# Nanobody mutations against neocarzinostatin

The target is neocarzinostatin from Nocardia.

Target sequence: MFRRSIPFGAMLAGLTAVGLFGGAPAQAASVSVSQSGAVAAGQSISVSVSGLAPDLASVAVGQCKAQISGPADCNLGGSLLGTADDQGNWYPGSVTLVGSVGGVDCTAFAGACVIAVTSLTDPNNILASVPLSFG

Starting nanobody, numbered sequentially along the chain: QVQLQESGGGLVQAGGSLRLSCKASGIIPIFDVTTWYRQAPGKERELVALILSGGSTLTVDSVKGRFTISRDNVQNTVYLEMNNLKPEDTAVYYCNAFSASLDRDYWGQGTQVTVSS

Predicted structure:
Amino acid sequence: MFRRSIPFGAMLAGLTAVGLFGGAPAQAASVSVSQSGAVAAGQSISVSVSGLAPDLASVAVGQCKAQISGPADCNLGGSLLGTADDQGNWYPGSVTLVGSVGGVDCTAFAGACVIAVTSLTDPNNILASVPLSFG
Amino acid sequence: QVQLQESGGGLVQAGGSLRLSCKASGIIPIFDVTTWYRQAPGKERELVALILSGGSTLTVDSVKGRFTISRDNVQNTVYLEMNNLKPEDTAVYYCNAFSASLDRDYWGQGTQVTVSS
């Protein structure tokens, strides 16, 4: 079944019939940290997440290597867990950074490690990430 | 060379309480995640609760407010406190412990919980 283009003004009217095409969530999740450059092992950085599904349970954030293929690729013990609020925001607190994750030296180059957000019910789907630059 | 042993299961009436234990023995690595699963007859194994080495916990919605996971590092034991038990909580409960440094998980043999109405 072919659907016509939706005029940009019609989306403000709250019509829900168009939610099945490839732009499912209106907004991608994003993660902000208090500092992502010139960071150090042992440093704590605060984390804020937005654009999550409202009330999304079992959300996790932690330091991972840039290429995440399994649980050993993240600092699981230092990760934070929580639930998004009814606005899709989550303020889990601070992550204390480590110098290496999953055998990767996080100081080797910019972006070798990231802060990554995922849902524990779909952990291979990284919802947001921000690269770290140690230095 | 690491073994996990569950205990604390049994028969209990609805509304009752049990505390399950998952005790590690042998040469014990740091476990980054310890997880309780359960499996009812004819159903797939499902997640119940987990605890990270940093102390953060998660419990699934069906048991939230009734079950609590905790850890005693001196005893190398992770607990599942189960309160206000319901017949639908009847299952074999398994613990799993994952070590990131070894890239390996370990399973216990399971403990039966039966909740009668």
């Amino acid at each position: 079944m072919f659907r016509r283009s939706i005029p940009f003004g019609a989306m403000l009217a709250g019509l829900t019939a168009v939610g099945l095409f490839g732009g499912a969530p209106a907004q991608a999740a994003s993660v902000s940290v208090s500092q992502s450059g010139a960071v150090a092992a042992g440093q704590s950085i605060s984390v804020s997440v937005s654009g999550l599904a409202p009330d999304l349970a079992s959300v996790a954030v932690g330091q991972c290597k840039a290429q995440i293929s399994g649980p050993a690729d993240c600092n699981l013990g230092g990760s934070l867990l929580g639930t998004a609020d009814d606005q899709g925001n989550w303020y889990p607190g601070s992550v204390t950074l480590v110098g290496s994750v999953g055998g990767v030296d996080c100081t080797a180059f910019a972006g070798a490690c990231v802060i990554a957000v995922t849902s524990l019910t779909d952990p291979n789907n990284i919802l947001a990430s921000v690269p770290l630059s140690f230095g | 060379q690491v073994q996990l042993q569950e205990s604390g299961g049994g028969l209990v009436q609805a509304g009752g309480s049990l505390r399950l234990s998952c005790k590690a023995s042998g040469i014990i690595p740091i476990f980054d995640v310890t997880t309780w699963y359960r499996q009812a007859p004819g159903k797939e194994r499902e997640l119940v609760a987990l605890i990270l080495s940093g102390g953060s916990t998660l419990t699934v919605d069906s048991v939230k407010g009734r079950f609590t996971i905790s850890r005693d590092n001196v005893q190398n034991t992770v607990y599942l406190e189960m309160n206000n038990l319901k017949p639908e909580d009847t299952a074999v409960y398994y613990c799993n412990a994952f070590s990131a440094s070894l890239d390996r998980d370990y399973w216990g043999q399971g403990t039966q919980v039966t909740v009668s109405s």

All structures and binding outcomes here are computed predictions, not assay measurements.

## Contacts across the three CDRs

The first design changes D to R at position 32 in CDR1, where the aspartate grazes the target's L76 and G77. By the model, it is less likely to bind than the starting sequence, which remains the working design. No reliable pose emerges, perhaps because a long, positive side chain fits poorly beside this target loop.

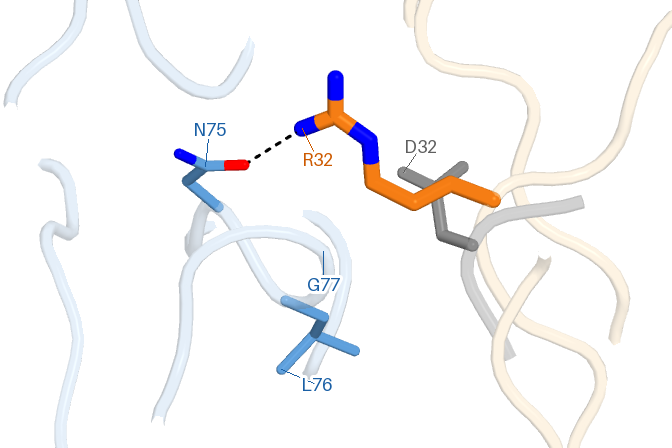
D to R at position 32, with the old side chain gray, the new one orange, and target residues N75, L76 and G77 blue. Each close-up shows one of several predicted models, with close polar atoms joined by dashes; the text goes by what most predictions agree on, which may be fewer bonds.

In CDR2, L to Y at position 52 replaces a leucine resting against the target's S79 and L81. Binding is predicted to be less likely. The model cannot place this nanobody with confidence, and a rigid ring may be the wrong shape for the site.

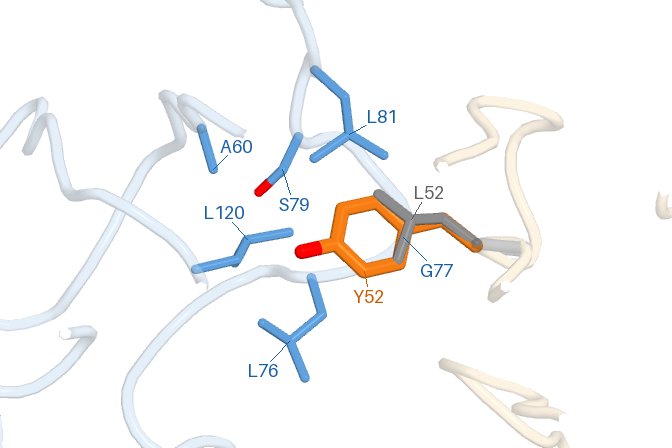
L to Y at position 52, with target residues S79 and L81.

F to Y at position 98 adds a hydroxyl to the CDR3 ring lying against the target's P71 and L76. The model rates this design more likely to bind, and it becomes the working design. The tyrosine keeps both contacts while the pose shifts. Its ring presumably still suits these nonpolar partners, but the contacts do not explain what the hydroxyl adds.

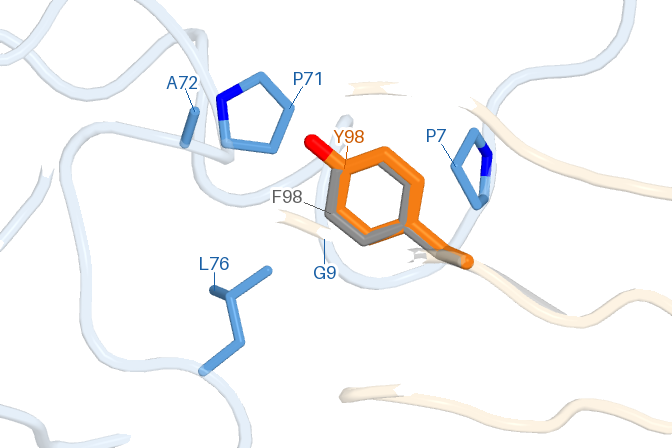
F to Y at position 98, with target residues P71, A72 and L76.

Nearby, N to F at position 96 alters a residue with no consistent target contact. The result is less likely to bind, by the model. The phenylalanine does reach the target's P7, but that added contact may not repay the cost of fitting a ring at the base of CDR3.

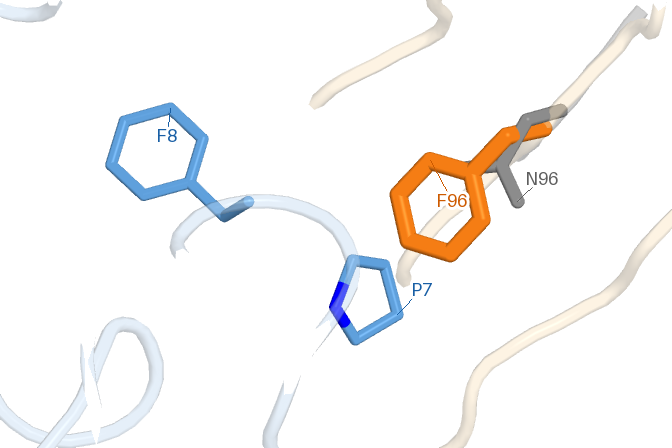
N to F at position 96, with target residues P7 and F8.

Y to V at position 98 exchanges the ring on the target's P71 and L76 for a small, branched side chain. The predicted chance of binding falls sharply. No dependable pose remains, and valine is probably too short to span both partners.

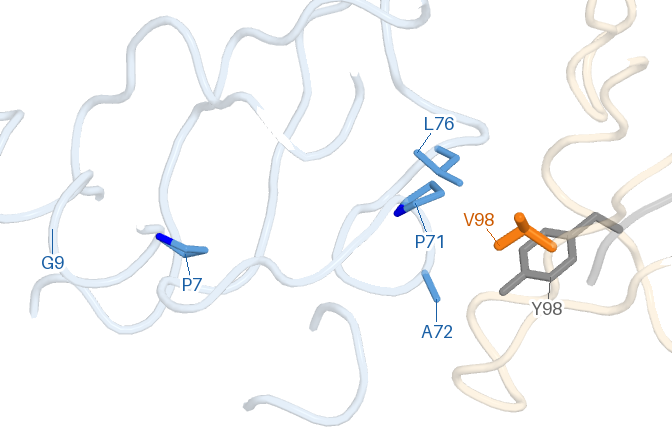
Y to V at position 98, with target residues P71 and L76.

## The target's L81 strand, A72 helix and N-terminus

S to R at position 56 changes a CDR2 serine that sits against the target's L81. This design is far less likely to bind, according to the model. Its placement is uncertain, but a large, charged group may be hard to accommodate so close to the strand.

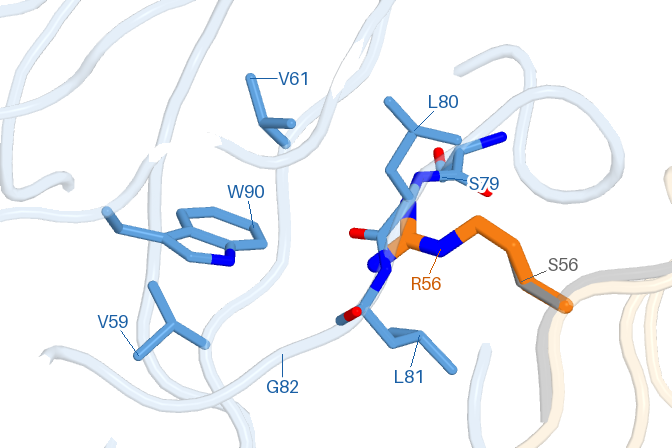
S to R at position 56, with target residues S79, L80 and L81.

In CDR3, D to Y at position 103 replaces an aspartate that contacts A72 in a target helix. The model makes binding much less likely and offers no trustworthy pose. The ring could crowd the helix, or the aspartate could be helping to shape CDR3.

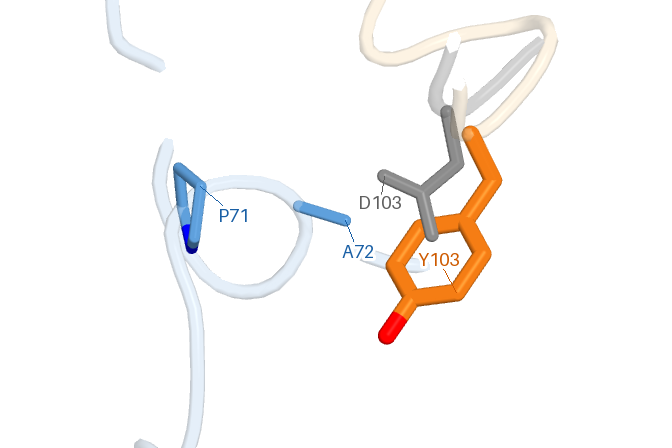
D to Y at position 103, with target residues P71 and A72.

S to I at position 56 puts a hydrophobic side chain where serine meets the target's L81. Binding becomes far less likely in the prediction, with no settled arrangement of the two chains. Since arginine and isoleucine both fare badly, the likely requirement is serine's small size or its hydroxyl.

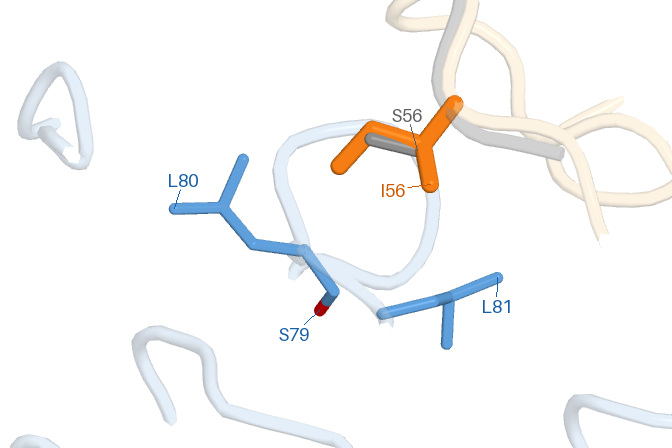
S to I at position 56, with target residues S79, L80 and L81.

D to E at position 105 lengthens an acidic CDR3 residue that only brushes the target's S5. By the model, this design is about as likely to bind as the working design, so the aspartate stays. Glutamate makes fuller contact with S5, but that contact apparently contributes little.

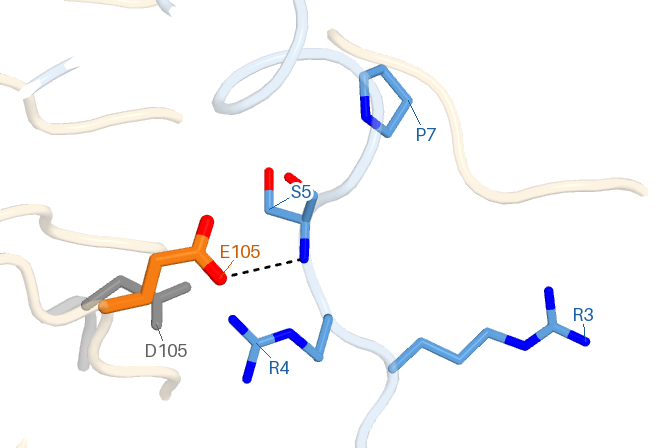
D to E at position 105, with target residues R3, R4 and S5.

## Around the target's L76 to S79 loop

D to S at position 32 removes the charge from the residue skimming the target's L76 and G77. The model finds this design far less likely to bind and cannot dock it convincingly. With both arginine and serine unfavorable, the carboxylate may matter, possibly by organizing CDR1; its light target contacts do not explain the loss.

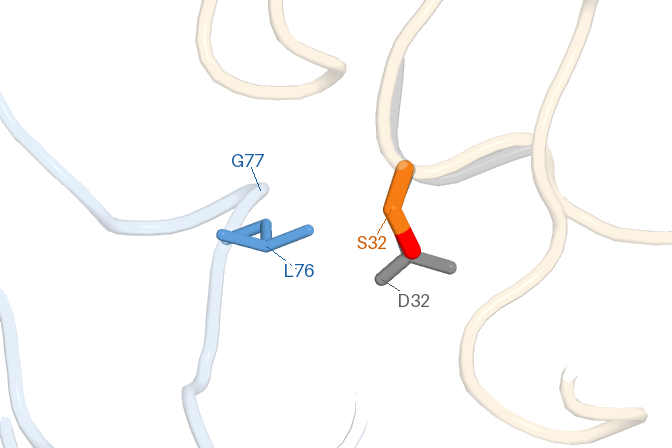
D to S at position 32, with target residues L76 and G77.

L to M at position 52 replaces a leucine that, in the working design, lies against the target's G77, S79 and L81. Binding is much less likely, by the model, and the pose is undetermined. Methionine is also hydrophobic, so leucine's branched shape seems to count.

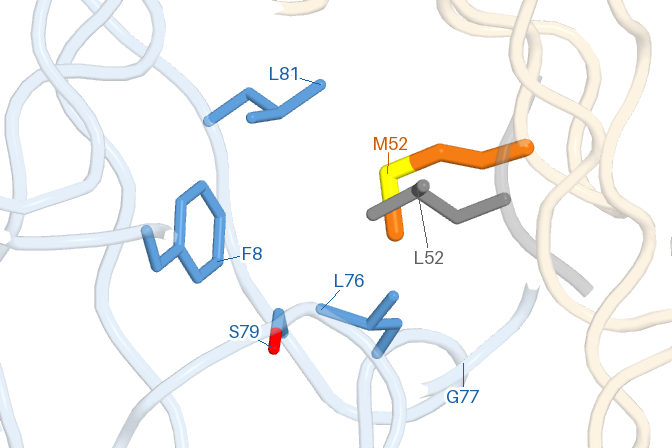
L to M at position 52, with target residues G77, S79 and L81.

With Y to M at position 98, a flexible chain takes the place of the ring touching the target's P71 and L76. The computed likelihood of binding drops steeply. There is no reliable structure to inspect, but methionine lacks the flat face that probably serves these contacts.

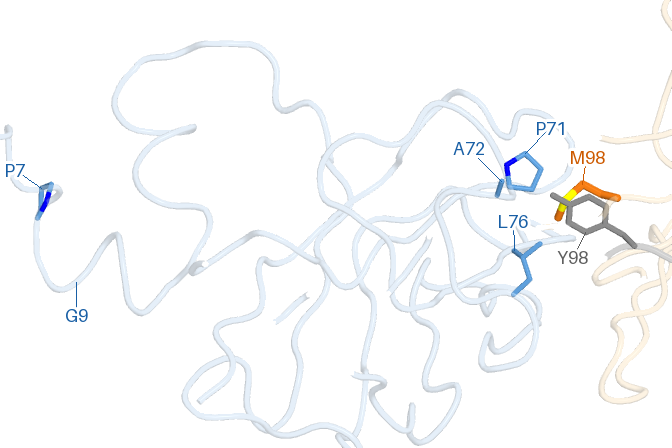
Y to M at position 98, with target residues P71 and L76.

Y to W at position 98 offers the same target pair, P71 and L76, a larger aromatic surface. This design comes out far less likely to bind, and the model cannot position it securely. Aromatic character alone seems insufficient: the site appears sized for a single six-membered ring.

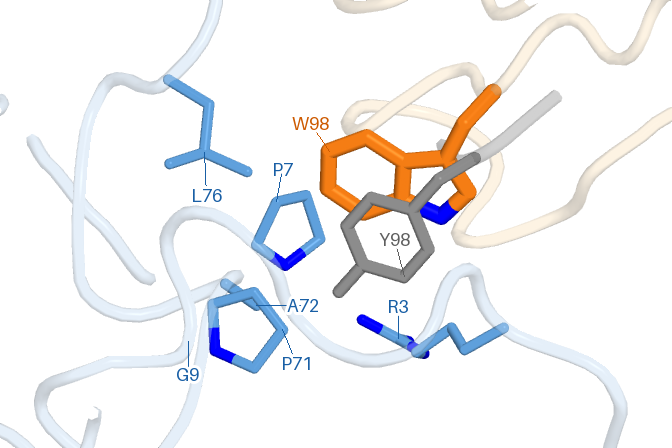
Y to W at position 98, with target residues P71, A72 and L76.

S to Q at position 53 extends a CDR2 residue in glancing contact with the target's G77. The prediction is that binding is much less likely. No clear pose results, and glutamine might disturb the neighboring backbone hydrogen bond between the nanobody's G54 and the target's G77.

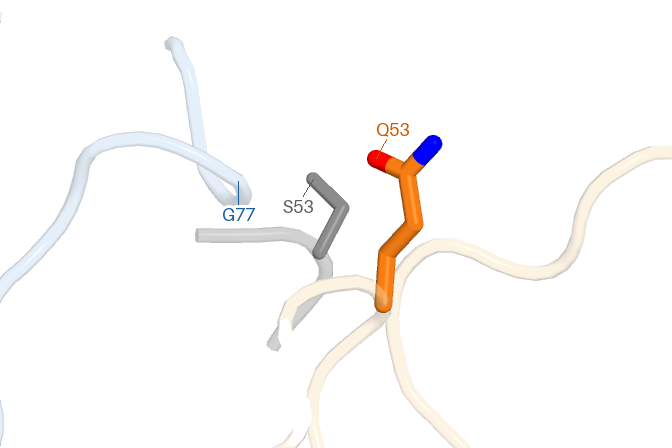
S to Q at position 53, with target residue G77.

## CDR2 and the target surface around L81 and L120

L to F at position 50 enlarges a side chain that just reaches the target's L81. By the model, the design is far less likely to bind. Its docking is unresolved, so one can only infer that the ring is too wide or stiff for the space.

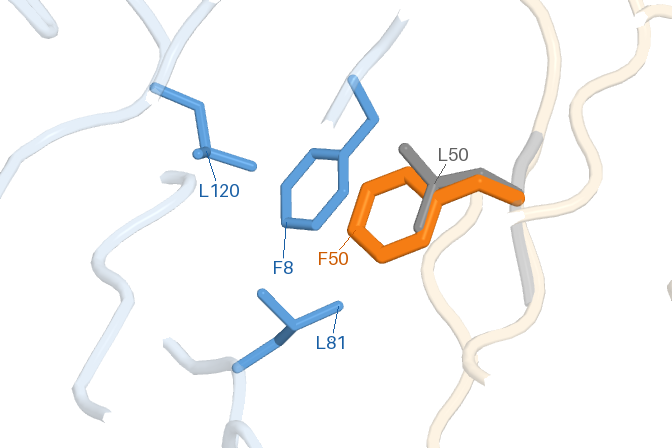
L to F at position 50, with target residues L81 and L120.

L to R at position 52 introduces a charge where leucine covers the target's G77, S79 and L81. The model judges binding far less likely and yields no credible pose. Burying a charge is probably costly, and together with tyrosine and methionine, this points to a close fit around leucine.

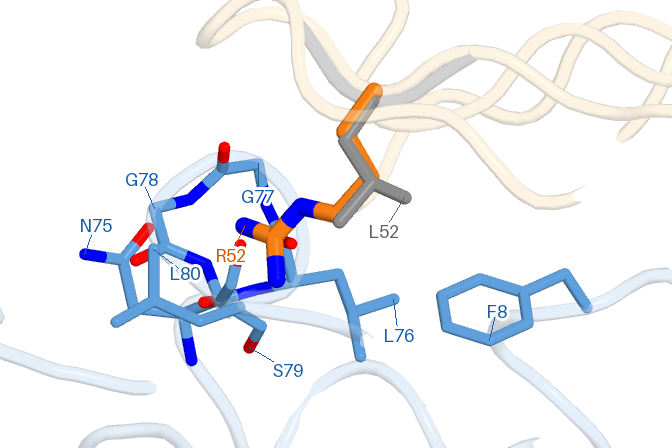
L to R at position 52, with target residues L76, G77 and S79.

T to R at position 57 replaces a threonine in marginal contact with the target's L81. This design is more likely to bind, by the model, and R57 joins Y98 in the working design. The arginine touches L81 just as lightly, so the contacts leave the gain unexplained.

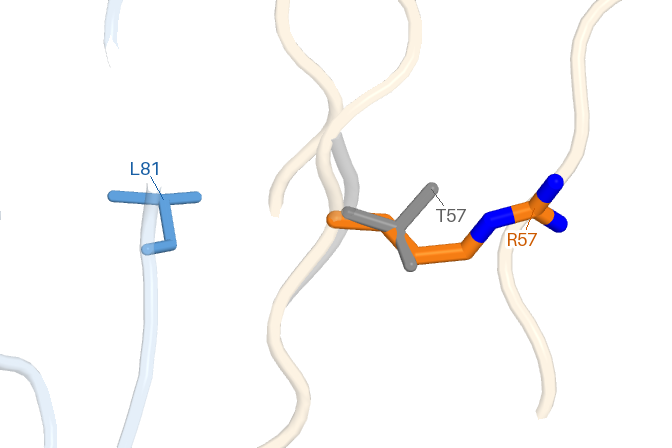
T to R at position 57, with target residue L81.

L to M at position 50 swaps a leucine, now grazing the target's L81 and L120, for a longer, unbranched side chain. The model rates the result far more likely to bind, and the mutation is kept. Methionine settles against both target leucines, while the nanobody's S56 shifts its packing from the target's L81 to L80. A slender, flexible chain probably fills a gap that leucine scarcely reaches and phenylalanine cannot fit.

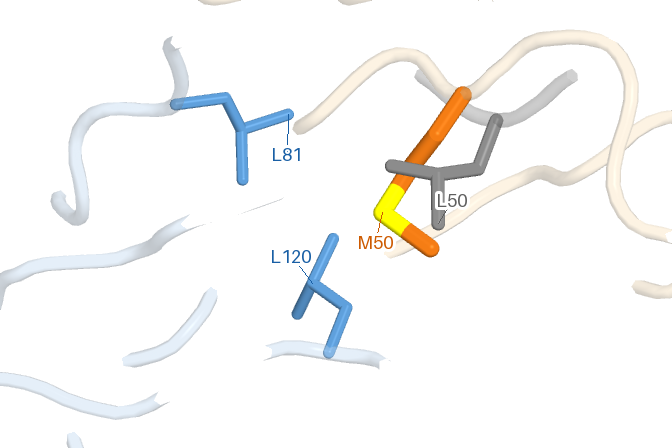
L to M at position 50, with target residues L81 and L120.

## The whole interface

The best design carries L to M at position 50, T to R at position 57 and F to Y at position 98. By the model, it is far more likely to bind than the starting nanobody, and its interface is predicted with confidence.

Final sequence: QVQLQESGGGLVQAGGSLRLSCKASGIIPIFDVTTWYRQAPGKERELVAMILSGGSRLTVDSVKGRFTISRDNVQNTVYLEMNNLKPEDTAVYYCNAYSASLDRDYWGQGTQVTVSS

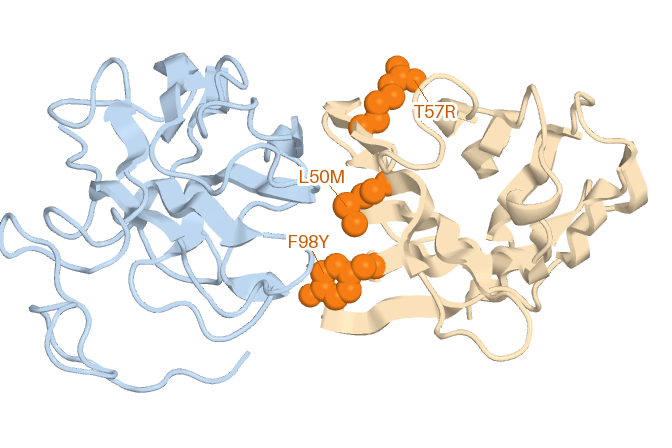
The final complex, with the target pale blue, the nanobody pale orange and the side chains that differ from the start as orange spheres.

The predictions favor a binder that covers two nonpolar target patches with closely fitted side chains. At the first, the nanobody's Y98 lies against the target's P71 and L76, and its V33 also meets L76. Position 98 prefers a single aromatic ring, tyrosine ahead of phenylalanine, with valine, methionine and tryptophan far behind tyrosine.

CDR2 covers the second patch, around the target's L81. Position 50 favors flexible methionine to reach the target's L81 and L120, whereas position 52 favors branched leucine against the target's G77, S79 and L81. The same leucine-to-methionine exchange thus has opposite predicted effects two residues apart. The nanobody's L58 adds contacts with the target's S58, L81 and G82. Small residues supply the hydrogen bonds, from the nanobody's G54 and S56 to the target backbone at G77 and L81, respectively. Positions 33, 54 and 58 are never varied, so their importance rests on the modelled structure alone.

The predictions argue against bulk at nanobody positions 53 and 56, against rings at 50, 52, 96 and 103, and against replacing D32, however light its contacts look. Arginine is favored at 57 but not at 32, 52 or 56. Extra contact with the target's N-terminal stretch brings no predicted benefit, while a closer fit against its L81 and L120 accompanies a large one.